# Side-chain requirements of a minibinder against a Photobacterium gas vesicle protein

A lone phenylalanine provides the only aromatic ring in the site studied here, on a gas vesicle protein from Photobacterium. Around it lie aliphatic side chains, interspersed with glutamates, other polar residues and a lysine. All structures and binding effects described below are predicted by computation, not measured in a laboratory.

The target sequence, which may be one domain of the protein, is: MEPTKELEQQEELEQQEIALTEVIENIDMELAFLVNLVNKSKSEIGISLNIGGFLVTGMLIGGEKYFKLFGDSFASAFKSEDDIASIQELYKGKSSTYTKEINIDFISYIHLEDAKFYNGNGGPVINHSTLWRGKLSDVSGYFLGNIV

The starting design, a 78-residue minibinder, is: SEALRRLVRALREVAEERGISLQELVTEALREFLSLFQRVADRRPGPLNDRQRQSLRAIASQMGLSDERFDRIVEEAQ

In silico complex, binder last:
Amino acid sequence: MEPTKELEQQEELEQQEIALTEVIENIDMELAFLVNLVNKSKSEIGISLNIGGFLVTGMLIGGEKYFKLFGDSFASAFKSEDDIASIQELYKGKSSTYTKEINIDFISYIHLEDAKFYNGNGGPVINHSTLWRGKLSDVSGYFLGNIV
Amino acid sequence: SEALRRLVRALREVAEERGISLQELVTEALREFLSLFQRVADRRPGPLNDRQRQSLRAIASQMGLSDERFDRIVEEAQ
């Protein structure tokens, strides 16, 4: 018997239980299910979120689309064709995990396209839209629909 | 609400594009979602409390899933 492998398996199971407990006790289950619907259907739905005192508004997308878009954007900052290809392959791999069987990570994060940030005074925090990835557990509220 | 009606219309369009009903799309999504909790069920009794179950039932019902079908899906996941 390999004590190190058995210990690693025990730690993985404990990590899954901790993450699932967090979802059960701390995450809005209706929002988590909505995120799952988007991941599965590859739909795009306008949404607005309260996070950390900001209003964040944008198009809710799945992780597959998020990592494809992020990978292309990130790779475009490099000059070497080998570096560009390596970055694109890395994020293609991350994107493809979202086509597989559901896991806790699919409902632990929320992904927005064209995200805009507004502070408590109603002013924009940045003057452009952006890709955004955040933790579902940090969302204190939401409503459907993005703000122009 | 109007925002929820727009969501349902968007999902219905996706289901139509895939050649399935909205109810089938929601059923598949709910079954997948609940399967996550099944992976740790051997260590704990039932993954959902009554409040969480009612919350999921409410949103599934708004998408056209009957309470009877919802209950069957949840029972199968446990």

The ring belongs to target Phe33, which lies against helices 2 and 3 of the binder, while helix 1 reaches target Ile45 and Leu144. The binder has a Phe33 of its own. Every substitution is made in the binder, and each mutant is built from the running best and compared with it.

## 1. Position 10

The first mutant changes Ala10 to Gln in helix 1, where alanine has no stable contact with the target. It is superior by the score and becomes the running best. Gln10 rests against target Ser43 and Glu44 and hydrogen-bonds to the Glu44 backbone, suggesting that its longer, polar side chain exploits a loop beyond alanine's reach.

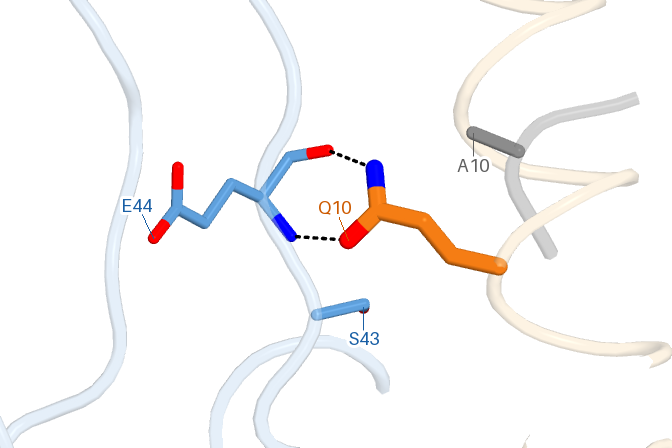
Ala10 to Gln, with the old side chain gray, the new one orange, and target Ser43 and Glu44 blue. Each close-up shows one of several predicted models, with close polar atoms joined by dashes; the description keeps to bonds found in a majority of the models.

## 2. Positions 37, 40 and 52

Phe37 to Lys and Val40 to Leu in helix 2 accompany Gln52 to Phe in helix 3. Between them, the original residues cover target Leu20, Ile24 and Met29. The mutant is far inferior by the score and yields no reliable bound structure. Placing a charge against this nonpolar patch is a plausible cause, although no substitution is isolated.

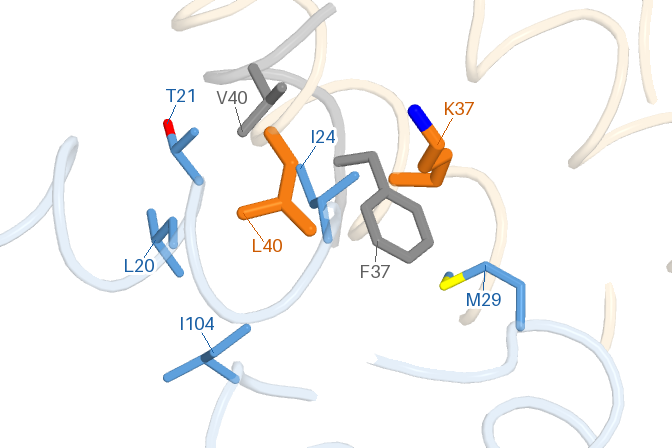
Val40 to Leu and Phe37 to Lys, with target Leu20, Ile24 and Met29.

## 3. Positions 33 and 37

Two rings of helix 2 change, Phe33 to Trp and Phe37 to Tyr. The first sits among target Met29, Ala32, Phe33 and Asn36, and the second touches target Ile24 and Met29. By the score, the pair is greatly inferior. The binder cannot be placed with confidence, perhaps because added bulk or ring polarity fits poorly here.

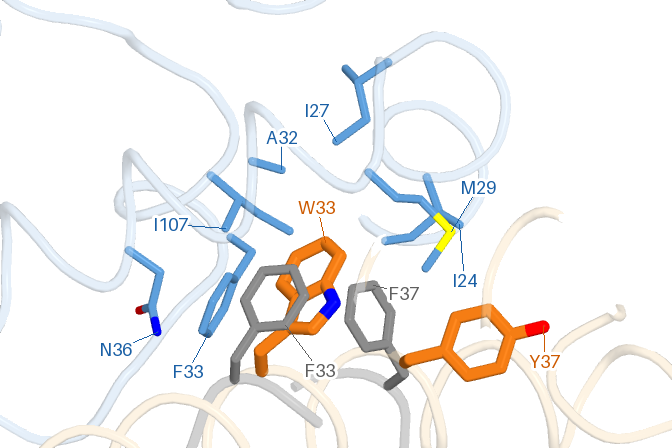
Phe33 to Trp and Phe37 to Tyr, near target Ile24, Met29 and Phe33.

## 4. Positions 33, 52 and 59

This mutant combines Phe33 to Met, Gln52 to Phe and Ile59 to Lys. The first two positions share target Met29, while Ile59, in helix 3, meets target Glu30, Phe33 and Leu34. It is much inferior by the score, and its binding geometry is uncertain. Losing the ring, charging a largely nonpolar contact or crowding target Met29 could each contribute.

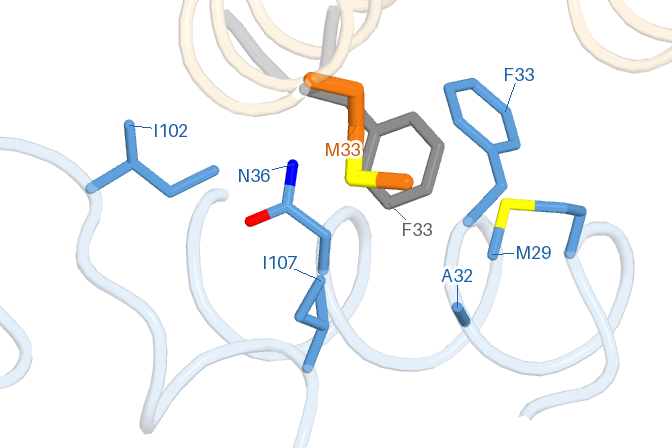
Phe33 to Met, among target Met29, Ala32, Phe33 and Asn36.

## 5. Positions 29, 33 and 37

Helix 2 receives Ala29 to Met, Phe33 to Asp and Phe37 to Ile. The alanine only grazes target Phe33, Asn36 and Leu37, whereas both rings contact target Met29. The result is far inferior by the score, with no dependable model of the complex. Burying aspartate is probably costly, since its carboxylate must shed water.

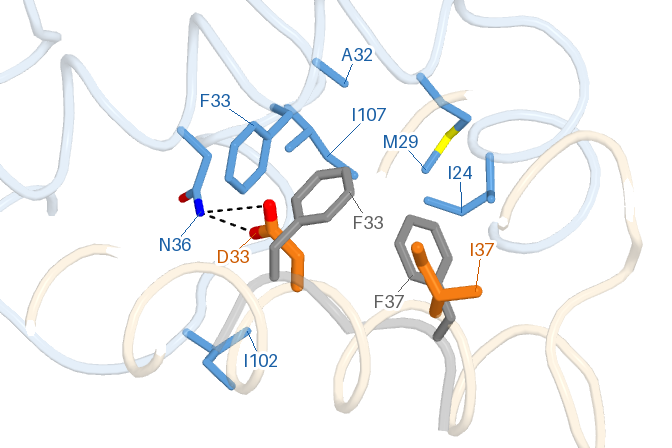
Phe33 to Asp and Phe37 to Ile, beside target Ile24, Met29 and Phe33.

## 6. Positions 11, 33 and 37

Leu11 to Trp alters a helix 1 contact with target Leu37, while Phe33 to Ile and Phe37 to Trp replace the rings around target Met29. The mutant is inferior by the score, and by a wide margin. Its contacts cannot be assigned. All the replacements are hydrophobic, which suggests that shape matters as well.

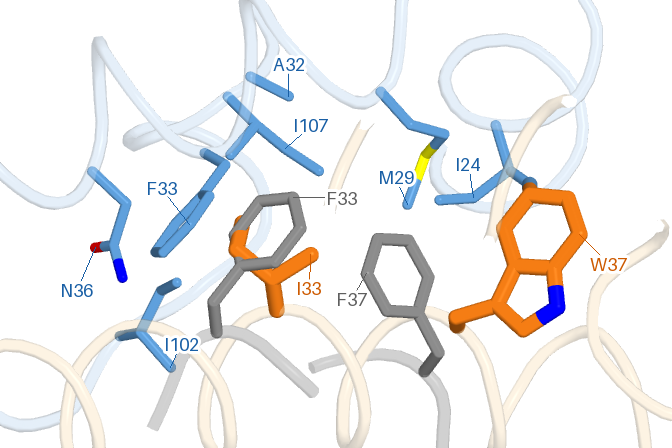
Phe33 to Ile and Phe37 to Trp, with target Ile24, Met29 and Phe33.

## 7. Position 59

Ile59 to Asn replaces the side chain lying against target Glu30, Phe33 and Leu34. This single substitution is inferior by the score. Asn59 retains only target Glu30, although binder Phe33 gains target Ile107. A polar amide seems a poor replacement for hydrocarbon beside a ring and a leucine.

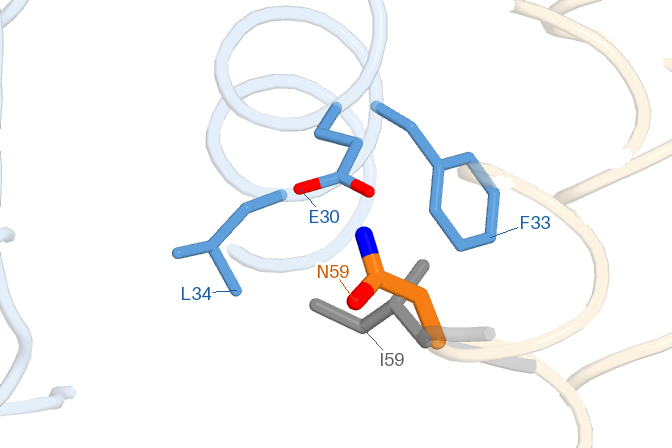
Ile59 to Asn, opposite target Glu30, Phe33 and Leu34.

## 8. Position 63

Further along helix 3, Met63 to Leu changes a residue touching target Leu37. The mutant is about equal by the score and is not retained. Leu63 only brushes target Phe33 and Leu37, so close packing here may contribute little.

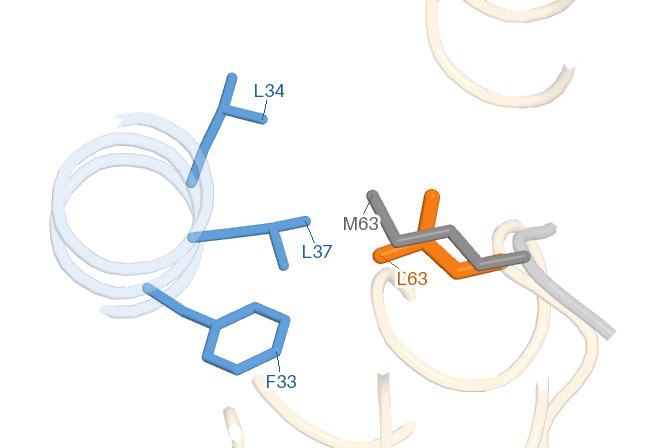
Met63 to Leu, near target Phe33, Leu34 and Leu37.

## 9. Positions 32, 33 and 39

Glu32 to Asp, Phe33 to Leu and Arg39 to Tyr all fall in helix 2. Glu32 forms a salt bridge with target Lys40 and touches target Ile102, the ring adjoins target Phe33, and Arg39 skims target Leu20. By the score this mutant is far inferior, and no trustworthy arrangement emerges. Leucine may underfill the ring's space, but the other substitutions confound that reading.

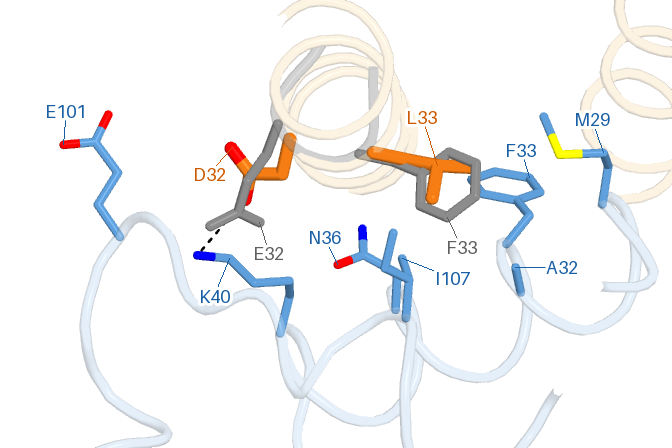
Phe33 to Leu and Glu32 to Asp, with target Met29, Phe33 and Lys40.

## 10. Positions 10, 32 and 33

Gln10 to Lys, Glu32 to Leu and Phe33 to Trp affect, respectively, the hydrogen bond to target Glu44, the salt bridge to target Lys40 and the packing around target Phe33. The combination is greatly inferior by the score. Its placement is unresolved, possibly because polar and nonpolar anchors are disturbed together.

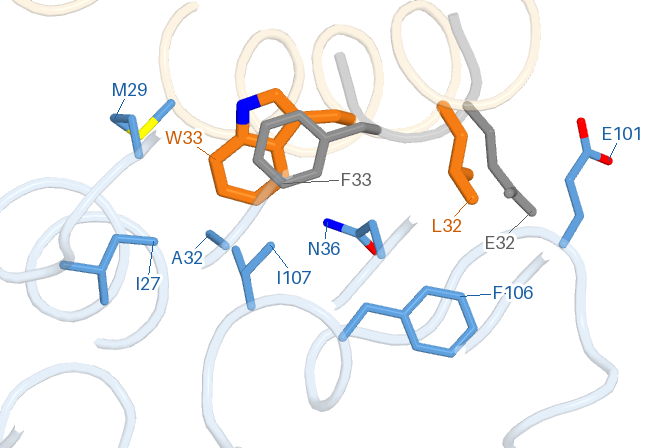
Phe33 to Trp and Glu32 to Leu, near target Met29, Ala32 and Asn36.

## 11. Positions 33 and 36

Phe33 to Leu is paired with Leu36 to Phe, moving the ring one helical turn from its place beside target Phe33. Leu36 originally contacts target Ile102, Asn103, Ile104 and Ile107. The exchange is much inferior by the score and gives no credible complex. Since composition is unchanged, the location of each shape appears to matter.

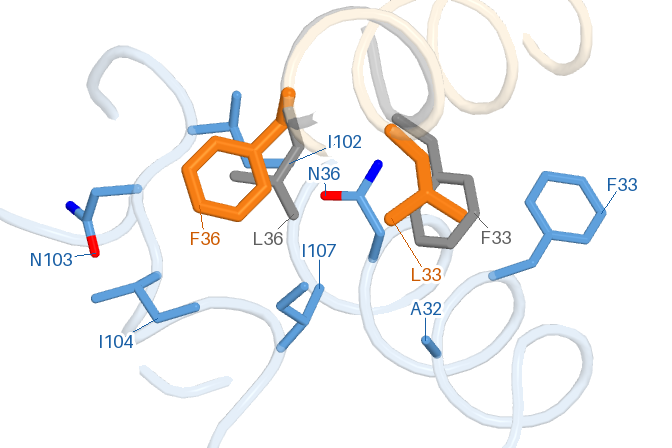
Phe33 to Leu and Leu36 to Phe, with target Phe33, Ile102 and Ile107.

## 12. Position 4

Leu4 to Met alters a helix 1 residue in marginal contact with target Ile45 and Leu144. The two designs are comparable by the score, so mutant 1 remains the running best. Met4 settles against target Leu144 and binder Phe33 gains target Ile107, while binder Ile59 loses target Leu34. These shifts may offset one another.

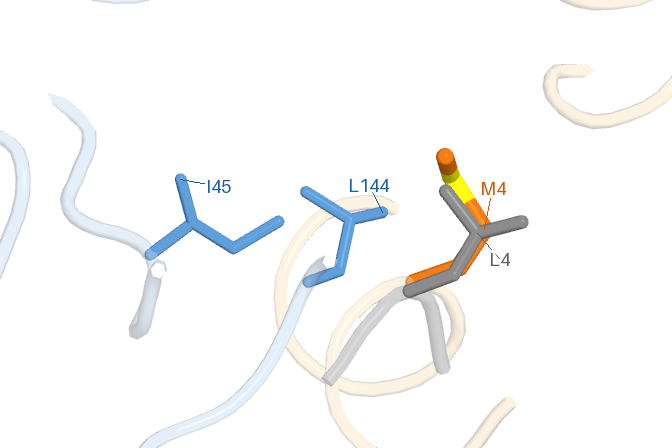
Leu4 to Met, beside target Ile45 and Leu144.

## 13. Positions 32, 42 and 52

This mutant carries Glu32 to Asp, Asp42 to Gly and Gln52 to Glu. Beforehand, Glu32 meets target Lys40 and Ile102, Gln52 meets target Met29, and Asp42, in a loop, has no lasting target contact. It is superior by the score, and all three substitutions are carried forward.

Asp32 keeps the salt bridge, Glu52 stays against target Met29, and Gly42 remains free of the target. Binder Arg39 gains a hydrogen bond to the target Ile102 backbone and binder Arg43 a salt bridge to target Glu14, while binder Leu36 and Val40 release target Ile104 and Ile24, respectively. A more flexible loop might permit this adjustment, but no single substitution can be credited.

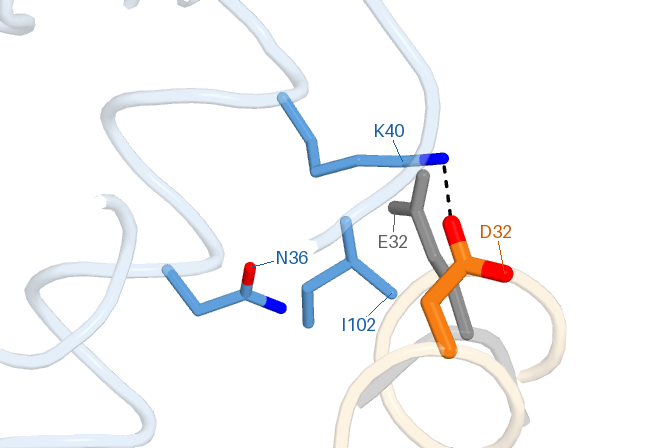
Glu32 to Asp, with target Asn36, Lys40 and Ile102.

## 14. Positions 4 and 25

Leu4 to Met returns alongside Leu25 to Phe in helix 2. Leu4 now touches target Leu144, and Leu25 has no consistent target partner. The mutant is roughly level by the score and is set aside. Met4 keeps its contact, Phe25 reaches target Lys40 and Ser41, and binder Val14 and Ala29 gain contacts nearby. Loss of the salt bridge from binder Arg43 to target Glu14 may cancel any benefit.

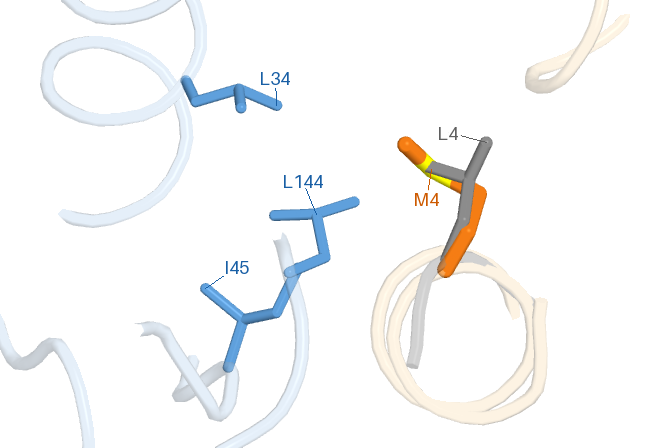
Leu4 to Met, with target Leu34, Ile45 and Leu144.

## 15. Positions 18, 25 and 26

Here Leu25 to Phe joins Arg18 to Glu and Val26 to Ile. Of the original residues, only Arg18, in helix 1, engages the target, hydrogen-bonding to its Lys40 backbone. Superior by the score, this mutant becomes the running best.

Phe25 lies against target Lys40 and Ser41, Ile26 grazes target Leu37, and Glu18 makes no persistent contact. Binder Val14 and Ala29 gain packing, whereas binder Leu11 and Ile59 lose some. Phe25 brings no net gain in mutant 14, so the other substitutions probably contribute, but the contacts do not explain how.

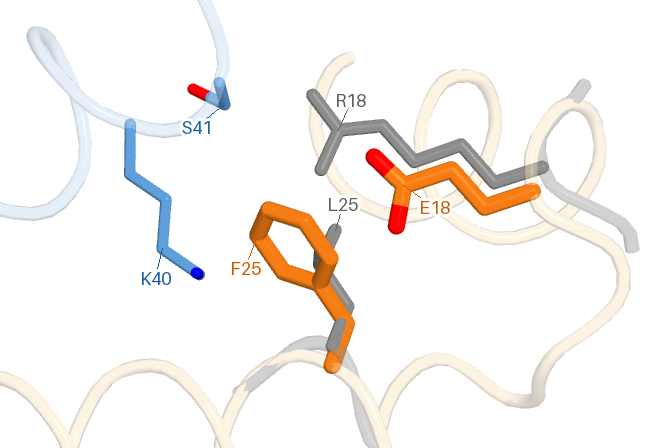
Leu25 to Phe and Arg18 to Glu, beside target Lys40 and Ser41.

## 16. Position 40

Val40 to Ala trims a helix 2 side chain resting on target Glu17, Leu20 and Thr21. The mutant is inferior by the score and is dropped. Ala40 makes only glancing contact with those residues and target Ile24, suggesting that in this setting a methyl group leaves the packing loose.

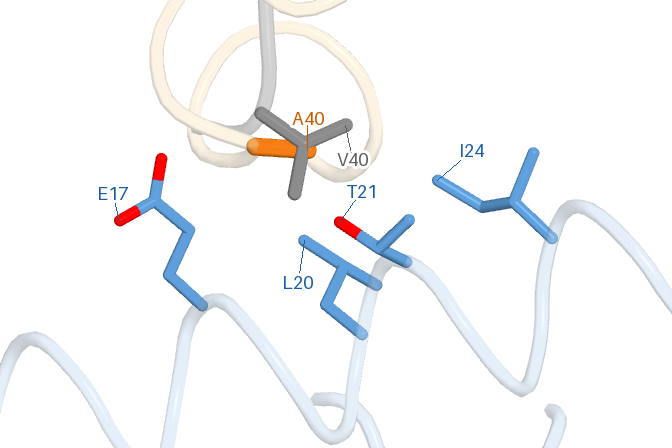
Val40 to Ala, facing target Glu17, Leu20, Thr21 and Ile24.

## 17. Positions 7, 29 and 37

Leu7 to Phe, Ala29 to Met and Phe37 to His are combined. Leu7, in helix 1, touches target Ile45, Ala29 touches target Lys40, and Phe37 spans target Ile24 and Met29. By the score, the result is far inferior.

Phe7 extends to target Leu34, Leu37, Val38 and Ser43, binder Met29 adds target Leu37, and His37 keeps the old partners. However, binder Ala3 leaves target Ile45 and Leu144, and binder Asp32 loses its salt bridge. The larger residues may wedge the surfaces apart, or histidine may be too polar for its patch.

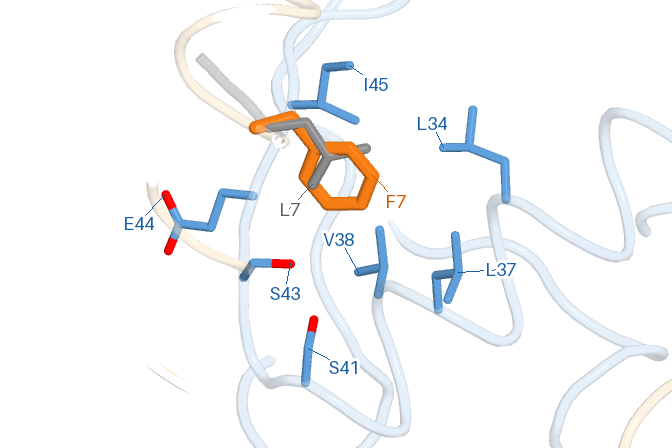
Leu7 to Phe, among target Leu34, Leu37, Val38, Ser43 and Ile45.

## 18. Positions 40 and 47

Val40 to Ala is now coupled with Pro47 to Val. Val40 contacts target Glu17, Leu20 and Thr21, while the loop proline has no regular target contact. The mutant is superior by the score and is kept.

Ala40 now packs against target Leu20 and Thr21, and binder Ala29 gains a backbone hydrogen bond with target Asn36. Only Val47 distinguishes this design from mutant 16, yet it does not engage the target. Its benefit is presumably indirect, perhaps a loop adjustment that seats the alanine better.

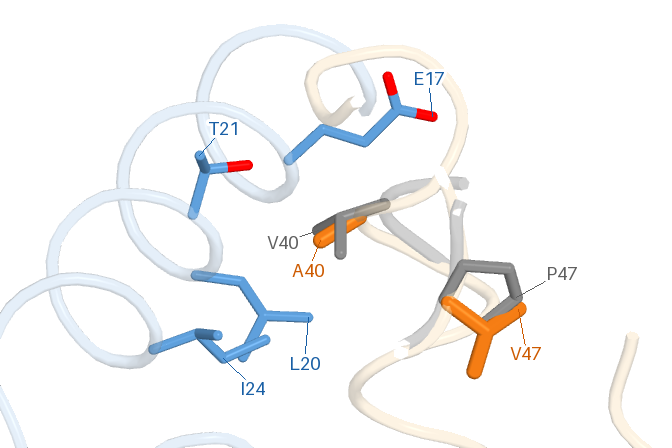
Val40 to Ala and Pro47 to Val, with target Glu17, Leu20, Thr21 and Ile24.

## The resulting design and the target's preferences

Mutant 18 is the best design overall. It is far superior to the start by the score, and its interface is predicted with confidence. It accumulates the substitutions of mutants 1, 13, 15 and 18.

Its sequence is: SEALRRLVRQLREVAEEEGISLQEFITEALRDFLSLFQRAAGRRPGVLNDRERQSLRAIASQMGLSDERFDRIVEEAQ

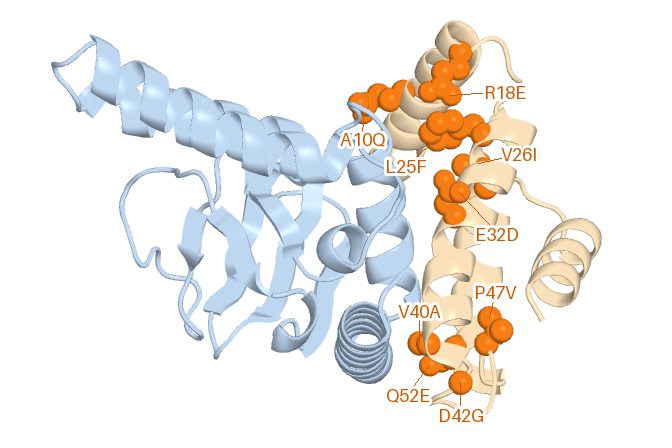
The final complex, with the target pale blue, the binder pale orange and side chains that differ from the start as orange spheres.

The predictions favor a nonpolar center in which binder Phe33, Leu36 and Phe37 together cover target Ile24, Met29, Phe33, Ile102 and Ile107. Every mutant replacing either phenylalanine is far inferior, although neither is ever changed alone. At binder position 59, beside the target's ring, hydrophobic isoleucine is preferred to asparagine.

Around this center, the favored designs carry a glutamine at position 10 for the target Glu44 backbone, an acid at 32 for target Lys40, and an arginine at 39 for the target Ile102 backbone. In the final model, binder Arg43 and Arg44 also pair with target Glu14, Glu17 and Glu25. Positions 4 and 63 tolerate leucine or methionine, while alanine at 40 is favored only together with valine at 47.

The predictions argue against placing polar or charged groups in the center, reshaping its rings, or assuming that a bulkier side chain helps simply because it touches more of the target.